# Minibinder swaps against a RinA family phage transcriptional regulator from Peptacetobacter

Target sequence: MTVTKIEKEFIRHTEKTLRSYKQLKANIKILEKENKMLANMIATLPAIEYDSIKVQSSGLGNPTEKDALKLMERRLKVKNELENTKHMIFKIDTAMSSLDEIHRRVVQMSLIEGKSWVSMSMKLDYSERQLRRIRDVAVYKVTIALFGGTVLAKCPKDVRFMSEKDEKTVVK

Starting binder: SRMMRELIALVLALEALQDNPDSTPEQFAELKRQVEEFARRYRDRLNDQHRRVISMMLDLLQNGIDQ

A model of the two together, with the target as the first chain:
């Protein structure tokens, strides 16, 4: 079986994204805290800005106005980053929901939680070899969910995309 | 200044729509029109900072419309 360079890059990106899932969720919490702090600072702007510094606005711009604009710009940037990161999490969650239970559990434990093959084998009652095959199929399915027809159009028919029958030849 | 008070009010209105899960695309579209009118009304007094803030607001409002 031959995997194209383009297909390999999508799969590598998918794996990196899945391994980053916890960090992305942590980043959301950090951004939410920063957003709340900035919201509090912005709430004071109508009281500070504006009338008390009229003399200083002669041609140079009001320093309080520049600070207010910078604060608004920071707030909007943080909101945009927060929305983008939440959207990435939504896409990952949706792609994961497209998997049957065993594929989802294997990806969750191996790529998101970082558990060892030995630990997973003991908990799931599959061999390490079977788990690696399940993970590879699951990652490919997630890749299709995230990138859609672009991946399918660029890949030859893929023997690695084995039938569920082949995946179920596991000895318990 | 009045311009700044209006801009701050628009930013706060955007935040309120984003934080309300019941917000409709029509509400985002209406606020977008208000931001555009603000930009037209004050065109000659907008500096680069104002324009960056306005541009970011318009992008976020469009995202709300597209949802």
């Amino acid at each position: 079986m031959t995997v194209t360079k383009i297909e390999k890059e999508f799969i590598r990106h998918t794996e990196k994204t899945l391994r980053s899932y916890k960090q992305l969720k942590a980043n959301i919490k950090i951004l939410e805290k920063e957003n709340k702090m900035l919201a509090n600072m912005i709430a004071t702007l109508p009281a500070i800005e504006y009338d008390s510094i009229k003399v200083q606005s002669s041609g140079l711009g009001n320093p309080t106005e520049k600070d207010a604009l910078k604060l608004m710009e920071r707030r909007l940037k943080v909101k945009n980053e927060l929305e983008n990161t939440k959207h990435m999490i939504f896409k990952i969650d949706t792609a994961m929901s497209s998997l049957d239970e065993i594929h989802r559990r294997v990806v969750q434990m191996s790529l998101i939680e970082g558990k060892s093959w030995v630990s997973m084998s003991m908990k799931l009652d599959y061999s390490e070899r079977q788990l690696r095959r399940i993970r590879d199929v699951a990652v490919y399915k997630v890749t299709i969910a995230l990138f859609g027809g672009t991946v399918l159009a660029k890949c030859p028919k893929d023997v690695r995309f084995m039938s569920e029958k082949d995946e179920k030849t596991v000895v318990k | 200044s009045r311009m700044m008070r209006e801009l701050i009010a628009l930013v706060l209105a955007l935040e309120a729509l984003q934080d309300n899960p019941d917000s409709t695309p029509e509400q985002f579209a209406e606020l977008k029109r208000q931001v555009e009118e603000f930009a037209r009304r004050y065109r000659d007094r907008l500096n680069d900072q104002h324009r960056r803030v306005i541009s970011m607001m318009l992008d976020l409002l469009q995202n709300g419309i597209d949802q």

All structures and binding effects here were computed, so however plausible, they remain unmeasured predictions.

## M4->L + D59->K

Predicted binding was improved by M4->L + D59->K. On binder helix 1, leucine lay against the target's E65 and L69, as methionine had. On helix 3, D59 had made no lasting contact, whereas the longer lysine hydrogen-bonded to target N80. Elsewhere, binder D19 lost its salt bridge to target K79. The new hydrogen bond may have helped, but neither swap was tested alone. Both were carried forward in the reference, the best design so far.

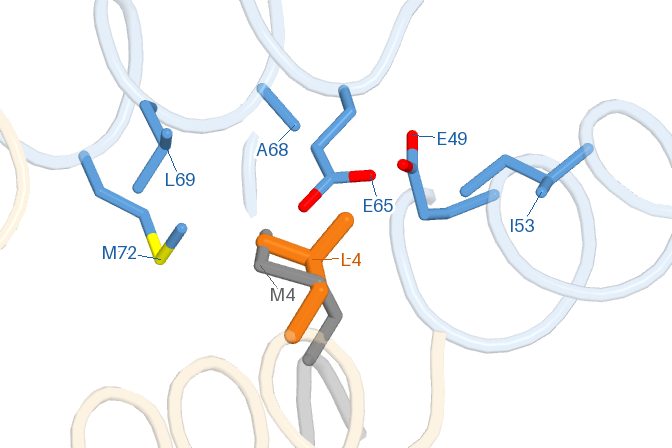
M4->L near target E65, A68, L69 and M72, with the old side chain gray, the new one orange and target residues blue. These views use one predicted model apiece and draw its polar contacts as dashes; the text follows the consensus of the predictions, so the two can differ.

## L7->Y + N63->K

The variant L7->Y + N63->K ranked far worse. Binder L7 had rested on target M72, while tyrosine met L69 and hydrogen-bonded to E73. K63 touched target E83 without keeping asparagine's hydrogen bond. The whole binder shifted, and its L4 came away from target E65 and L69. The bulky ring may not have fitted the original arrangement, though the lysine could share the blame. The reference stayed.

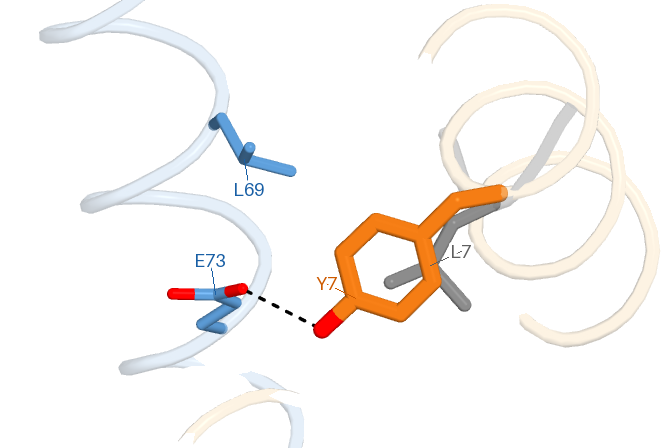
L7->Y with target L69 and E73, the old binder overlaid on the new pose.

## L12->A + M57->K

L12->A + M57->K was predicted to impair binding severely. In the reference, binder L12 on helix 1 had touched target I42 and P46, and M57 on helix 3 had touched target L76. The variant could not be placed reliably, so its contacts were unknown. Shrinking one hydrophobic side chain and putting a charge beside a target leucine could each have been costly. Neither swap was kept.

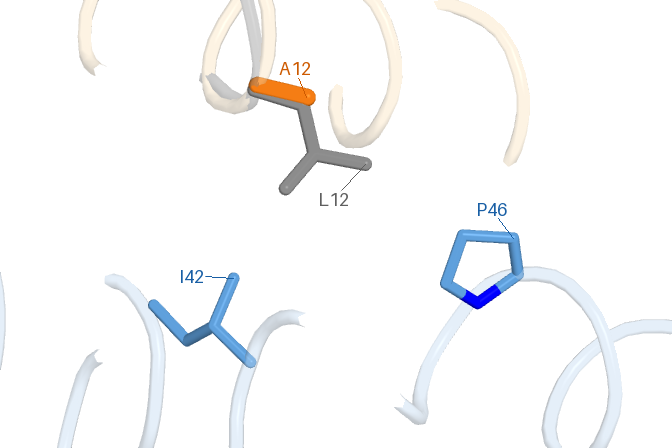
L12->A near target I42 and P46, with the variant superimposed on the earlier design's pose.

## R5->L + I8->V

With R5->L + I8->V, the design was expected to be a much weaker binder, and it was dropped. On helix 1, R5 had met target Y50, with a hydrogen bond involving the backbone. Leucine lay against target P46 and E49 instead. V8 kept isoleucine's partners, target L45, P46 and M72, with one carbon fewer. Binder L4, K59 and L60 also lost contacts, although polar links formed elsewhere. Looser packing was a possible cause, but the contacts did not clearly account for so large a drop.

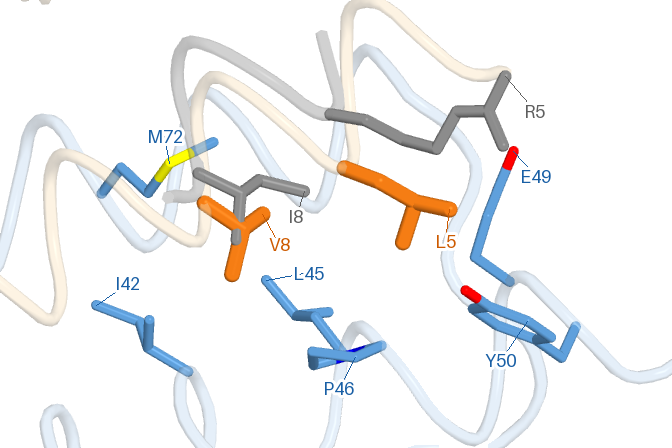
I8->V and R5->L among target L45, P46, E49, Y50 and M72.

## D66->N

D66->N left predicted binding essentially unchanged. Neither side chain had a persistent target contact from this spot at the end of binder helix 3, so the charge probably mattered little. The reference kept D66.

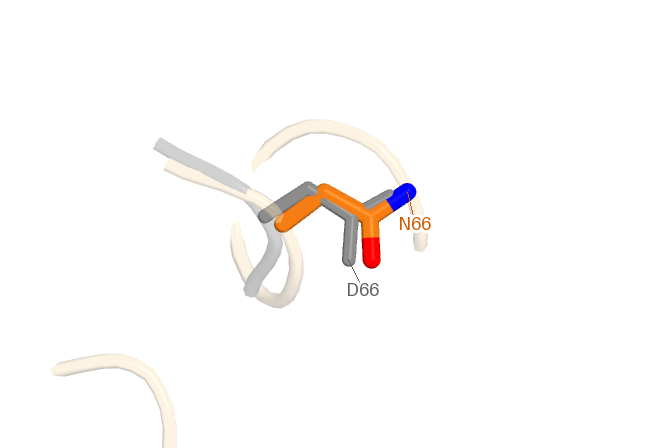
D66->N, with no target residue near enough to draw.

## L4->W

L4->W was predicted to destabilize the complex. Tryptophan retained leucine's contacts with target E65 and L69 and added I48, A68 and M72, but binder I8 lost touch with target L45. The large ring may have disturbed neighboring packing, a reminder that touching more residues need not mean a better fit. L4 stayed.

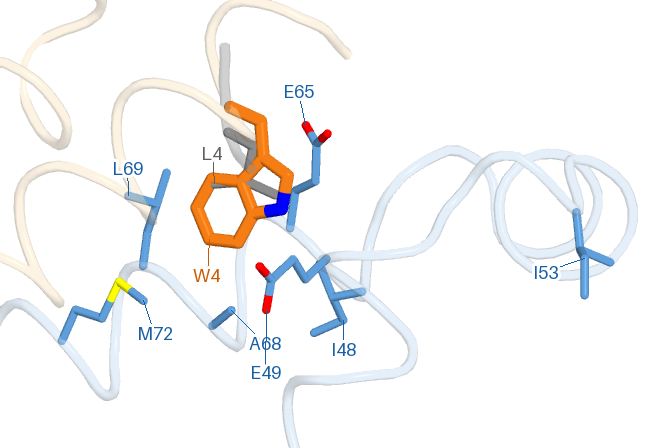
L4->W amid target I48, E65, A68, L69 and M72.

## V53->I

V53->I was predicted to stabilize the complex. Valine on binder helix 3 had lain against target E73 and L76, and isoleucine kept both while also reaching L69. Its extra carbon probably filled out the hydrophobic contact while preserving the branched shape. Binder S1, R5 and Q49 gained hydrogen bonds, whereas Q18, R52 and K59 lost some packing. The variant became the reference.

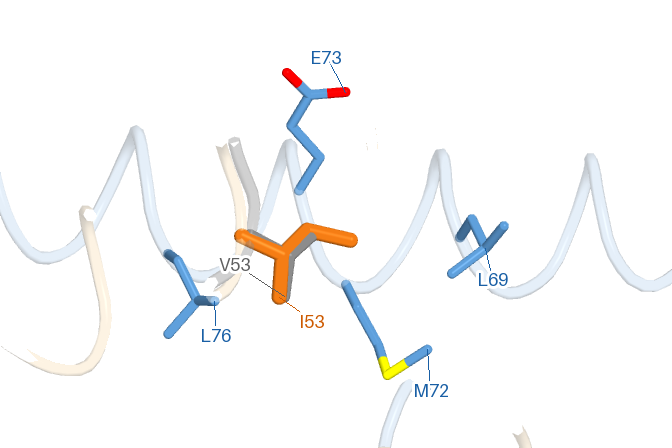
V53->I beside target L69, M72, E73 and L76.

## L12->V

Predicted binding was about the same after L12->V. The shorter valine only grazed target I42 and P46, which leucine had rested on, and binder Q18 regained contact with target K79. Close packing on I42 and P46 thus seemed dispensable. That cast some suspicion on M57->K in the earlier pair, although alanine is smaller still than valine. L12 was retained.

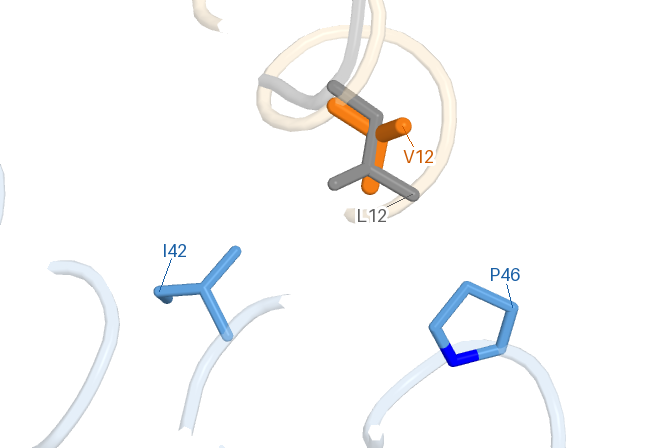
L12->V facing target I42 and P46.

## A13->G

A13->G ranked about level with the reference. This position on binder helix 1 had no regular target partner with either residue. Glycine generally favors helices less than alanine, but no penalty was apparent here. The swap was not adopted.

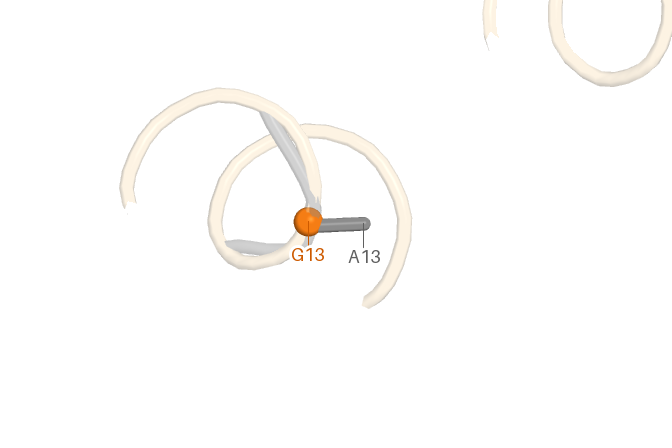
A13->G, too far from the target for any of its residues to appear.

## R45->D + K59->D

Predicted binding was reduced by R45->D + K59->D. Position 45, in a binder loop, had no consistent target contact before or after. K59 had only brushed target N80 and N84 in this reference, and aspartate brushed just N80. Such faint contacts explained little. Both swaps replaced a positive charge with a negative one, which might have been unfavorable opposite a target face bearing E73 and E83. The reference stood.

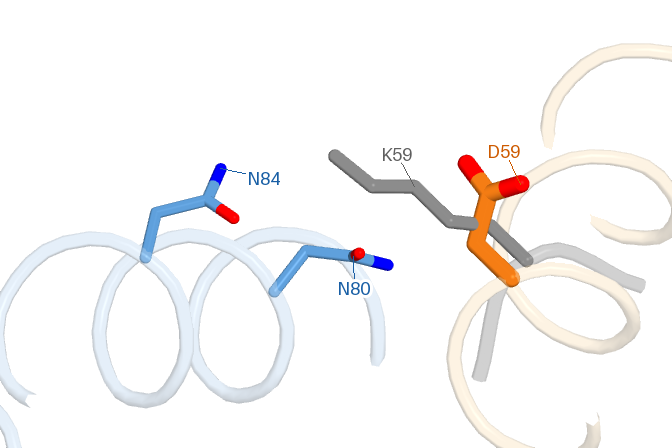
K59->D near target N80 and N84.

## N63->L

N63->L made no appreciable difference to predicted binding. Asparagine, late in binder helix 3, had hydrogen-bonded to target E83, while leucine simply lay against it. Binder R5 and Q18 also lost hydrogen bonds, to the target's I48 backbone and E83 respectively. These polar links therefore appeared to contribute little on balance. N63 remained.

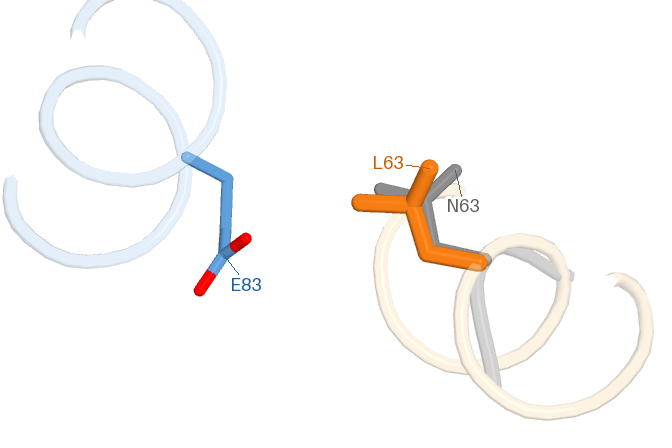
N63->L next to target E83.

## E15->F

E15->F was expected to make a stronger binder. Glutamate on helix 1 had formed salt bridges with target R75 and K79. Phenylalanine gave those up and settled against M72, R75, L76 and K79. Arginine and lysine have long hydrocarbon stems, which together with methionine and leucine can cradle a ring. Covering that surface was probably worth more than the exposed charge pairs. Contacts also rearranged along helix 1, where R5 gained a salt bridge to target E65. This variant took over as the reference.

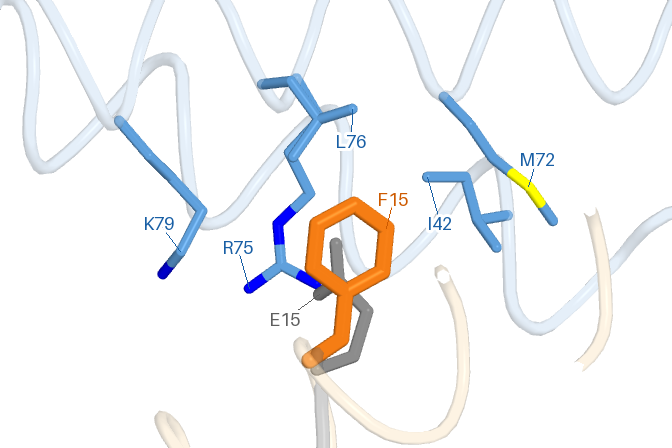
E15->F with target M72, R75, L76 and K79, the old binder overlaid on the new pose.

## S1->W + L60->T

The pair S1->W + L60->T ranked worse and was set aside. The binder's N-terminal serine had made a backbone hydrogen bond with target E65, but tryptophan only skimmed G61 and E65. On helix 3, threonine lost leucine's hold on target K79 and N80, perhaps because it was too short. Binder R5, Q18 and I53 lost interactions too. With both ends of the interface altered, neither swap could be singled out.

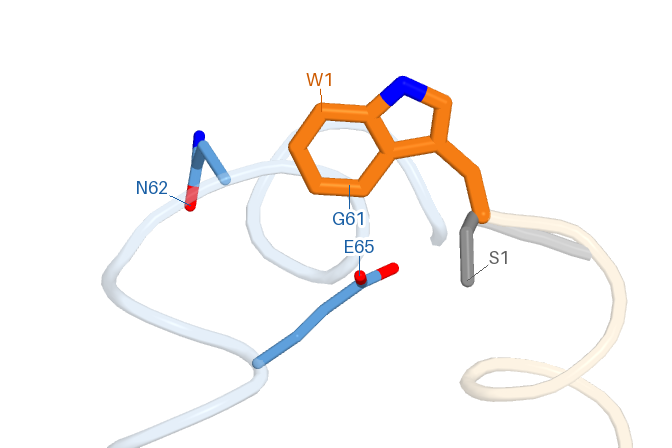
S1->W near target G61, N62 and E65, with the old binder superimposed on the new pose.

## K32->R + L60->Q

With K32->R + L60->Q, predicted binding held roughly steady. Position 32 on binder helix 2 did not engage the target with either side chain. Q60 traded leucine's packing on target K79 and N80 for hydrogen bonds to N80 and the L76 backbone. This suggested that a polar residue could serve here if it reached the target. The reference was left as it was.

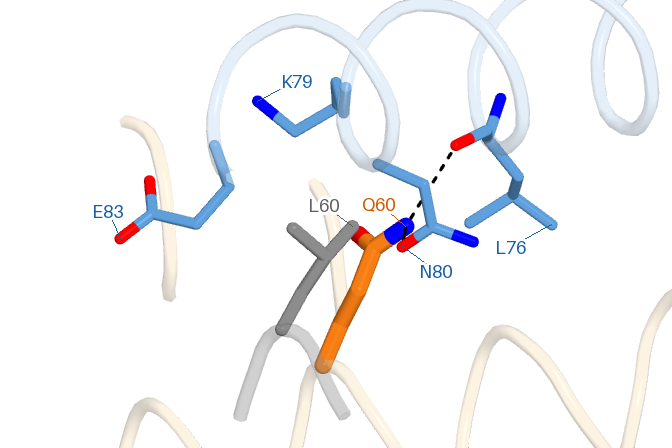
L60->Q among target L76, K79, N80 and E83.

## F15->V + Q18->M

F15->V + Q18->M was predicted to impair binding. Valine touched only target R75, giving up the ring's contacts with M72, L76 and K79. Methionine still leaned on target K79 but lacked glutamine's hydrogen bond to it, and binder I8 lost target L69. The result fitted the idea that position 15 benefits from a large side chain, though M18 may have contributed. Both swaps were discarded.

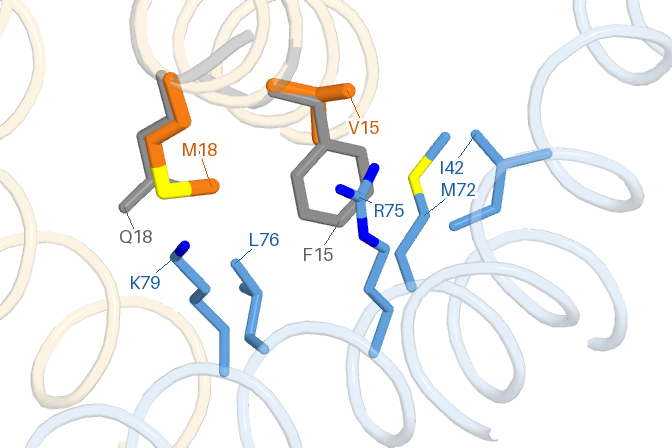
F15->V and Q18->M opposite target M72, R75, L76 and K79.

## R5->Q

After R5->Q, predicted binding was effectively unchanged. The arginine's salt bridge with target E65 became a hydrogen bond from glutamine, so a positive charge seemed unnecessary at this spot on helix 1. The reference kept R5.

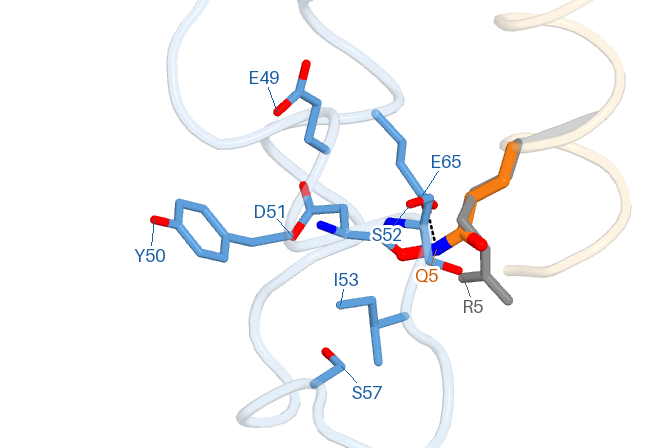
R5->Q near target E49, Y50 and E65.

## R5->H

R5->H also ranked about the same as the reference. Histidine lost the salt bridge and made only glancing contact with target Y50 and E65. Even a polar bond to E65 thus appeared optional, which hinted that I8->V had mattered in the earlier pair, though that involved leucine at position 5 and a different reference. R5 again stayed.

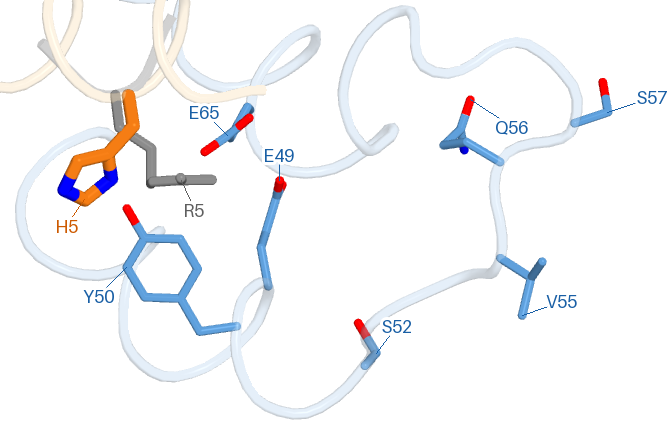
R5->H beside target Y50 and E65.

## D19->A

D19->A had no clear effect on predicted binding and was not carried forward. Aspartate on binder helix 1 had formed a salt bridge with target R75, and alanine made no sustained contact. Exposed charge pairs compete with water, which may explain why this one was expendable.

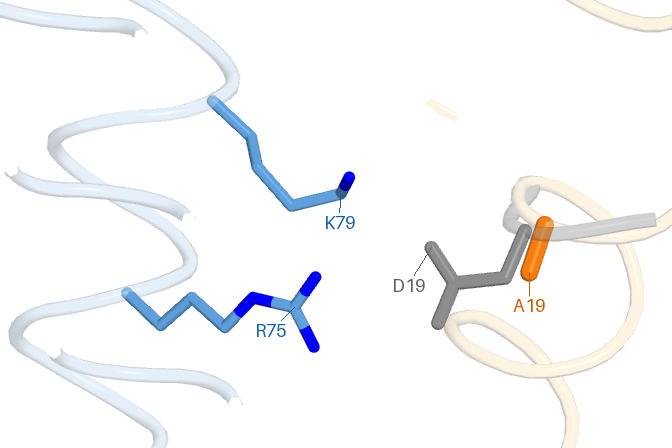
D19->A near target R75 and K79.

## The overall best design

The best design combined M4->L + E15->F + V53->I + D59->K. It ranked far better than the starting binder, and its interface was modelled with confidence.

Final binder: SRMLRELIALVLALFALQDNPDSTPEQFAELKRQVEEFARRYRDRLNDQHRRIISMMLKLLQNGIDQ

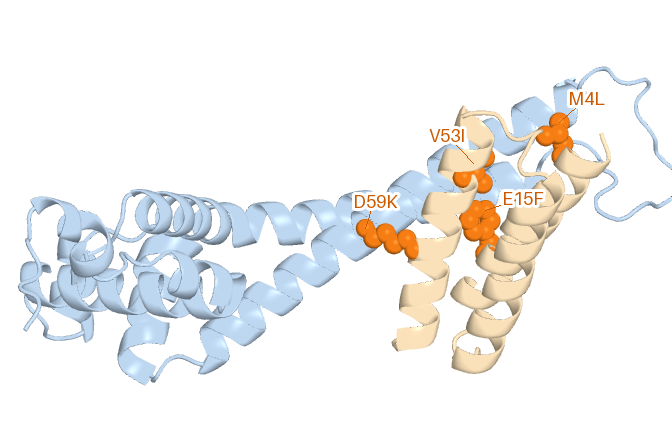
The final complex, with the target pale blue, the binder pale orange and side chains that differ from the start as orange spheres.

## What this target wants from a binder

The predictions favored hydrophobic coverage of the target helix bearing L69, M72 and L76, supplied by binder L4, L7, I8, V11, L12 and F15 on helix 1 and I53, M56 and M57 on helix 3. The clearest preferences, each shown by a single swap, were phenylalanine over glutamate at 15, isoleucine over valine at 53, and leucine over tryptophan at 4.

Around that core, binder position 60 accepted leucine or glutamine against target N80, and lysine looked preferable to aspartate at 59, although both findings came from paired swaps. Binder positions 13, 32, 63 and 66 tolerated the changes tried, as did 12 with valine, and the salt bridges from R5 and D19 appeared optional.

The predictions argued against excess bulk at binder position 4. With less certainty, because other swaps came along, they also disfavored a large ring at 1 or 7, smaller side chains at 8 or 15, threonine at 60, and a charge at 57 beside target L76.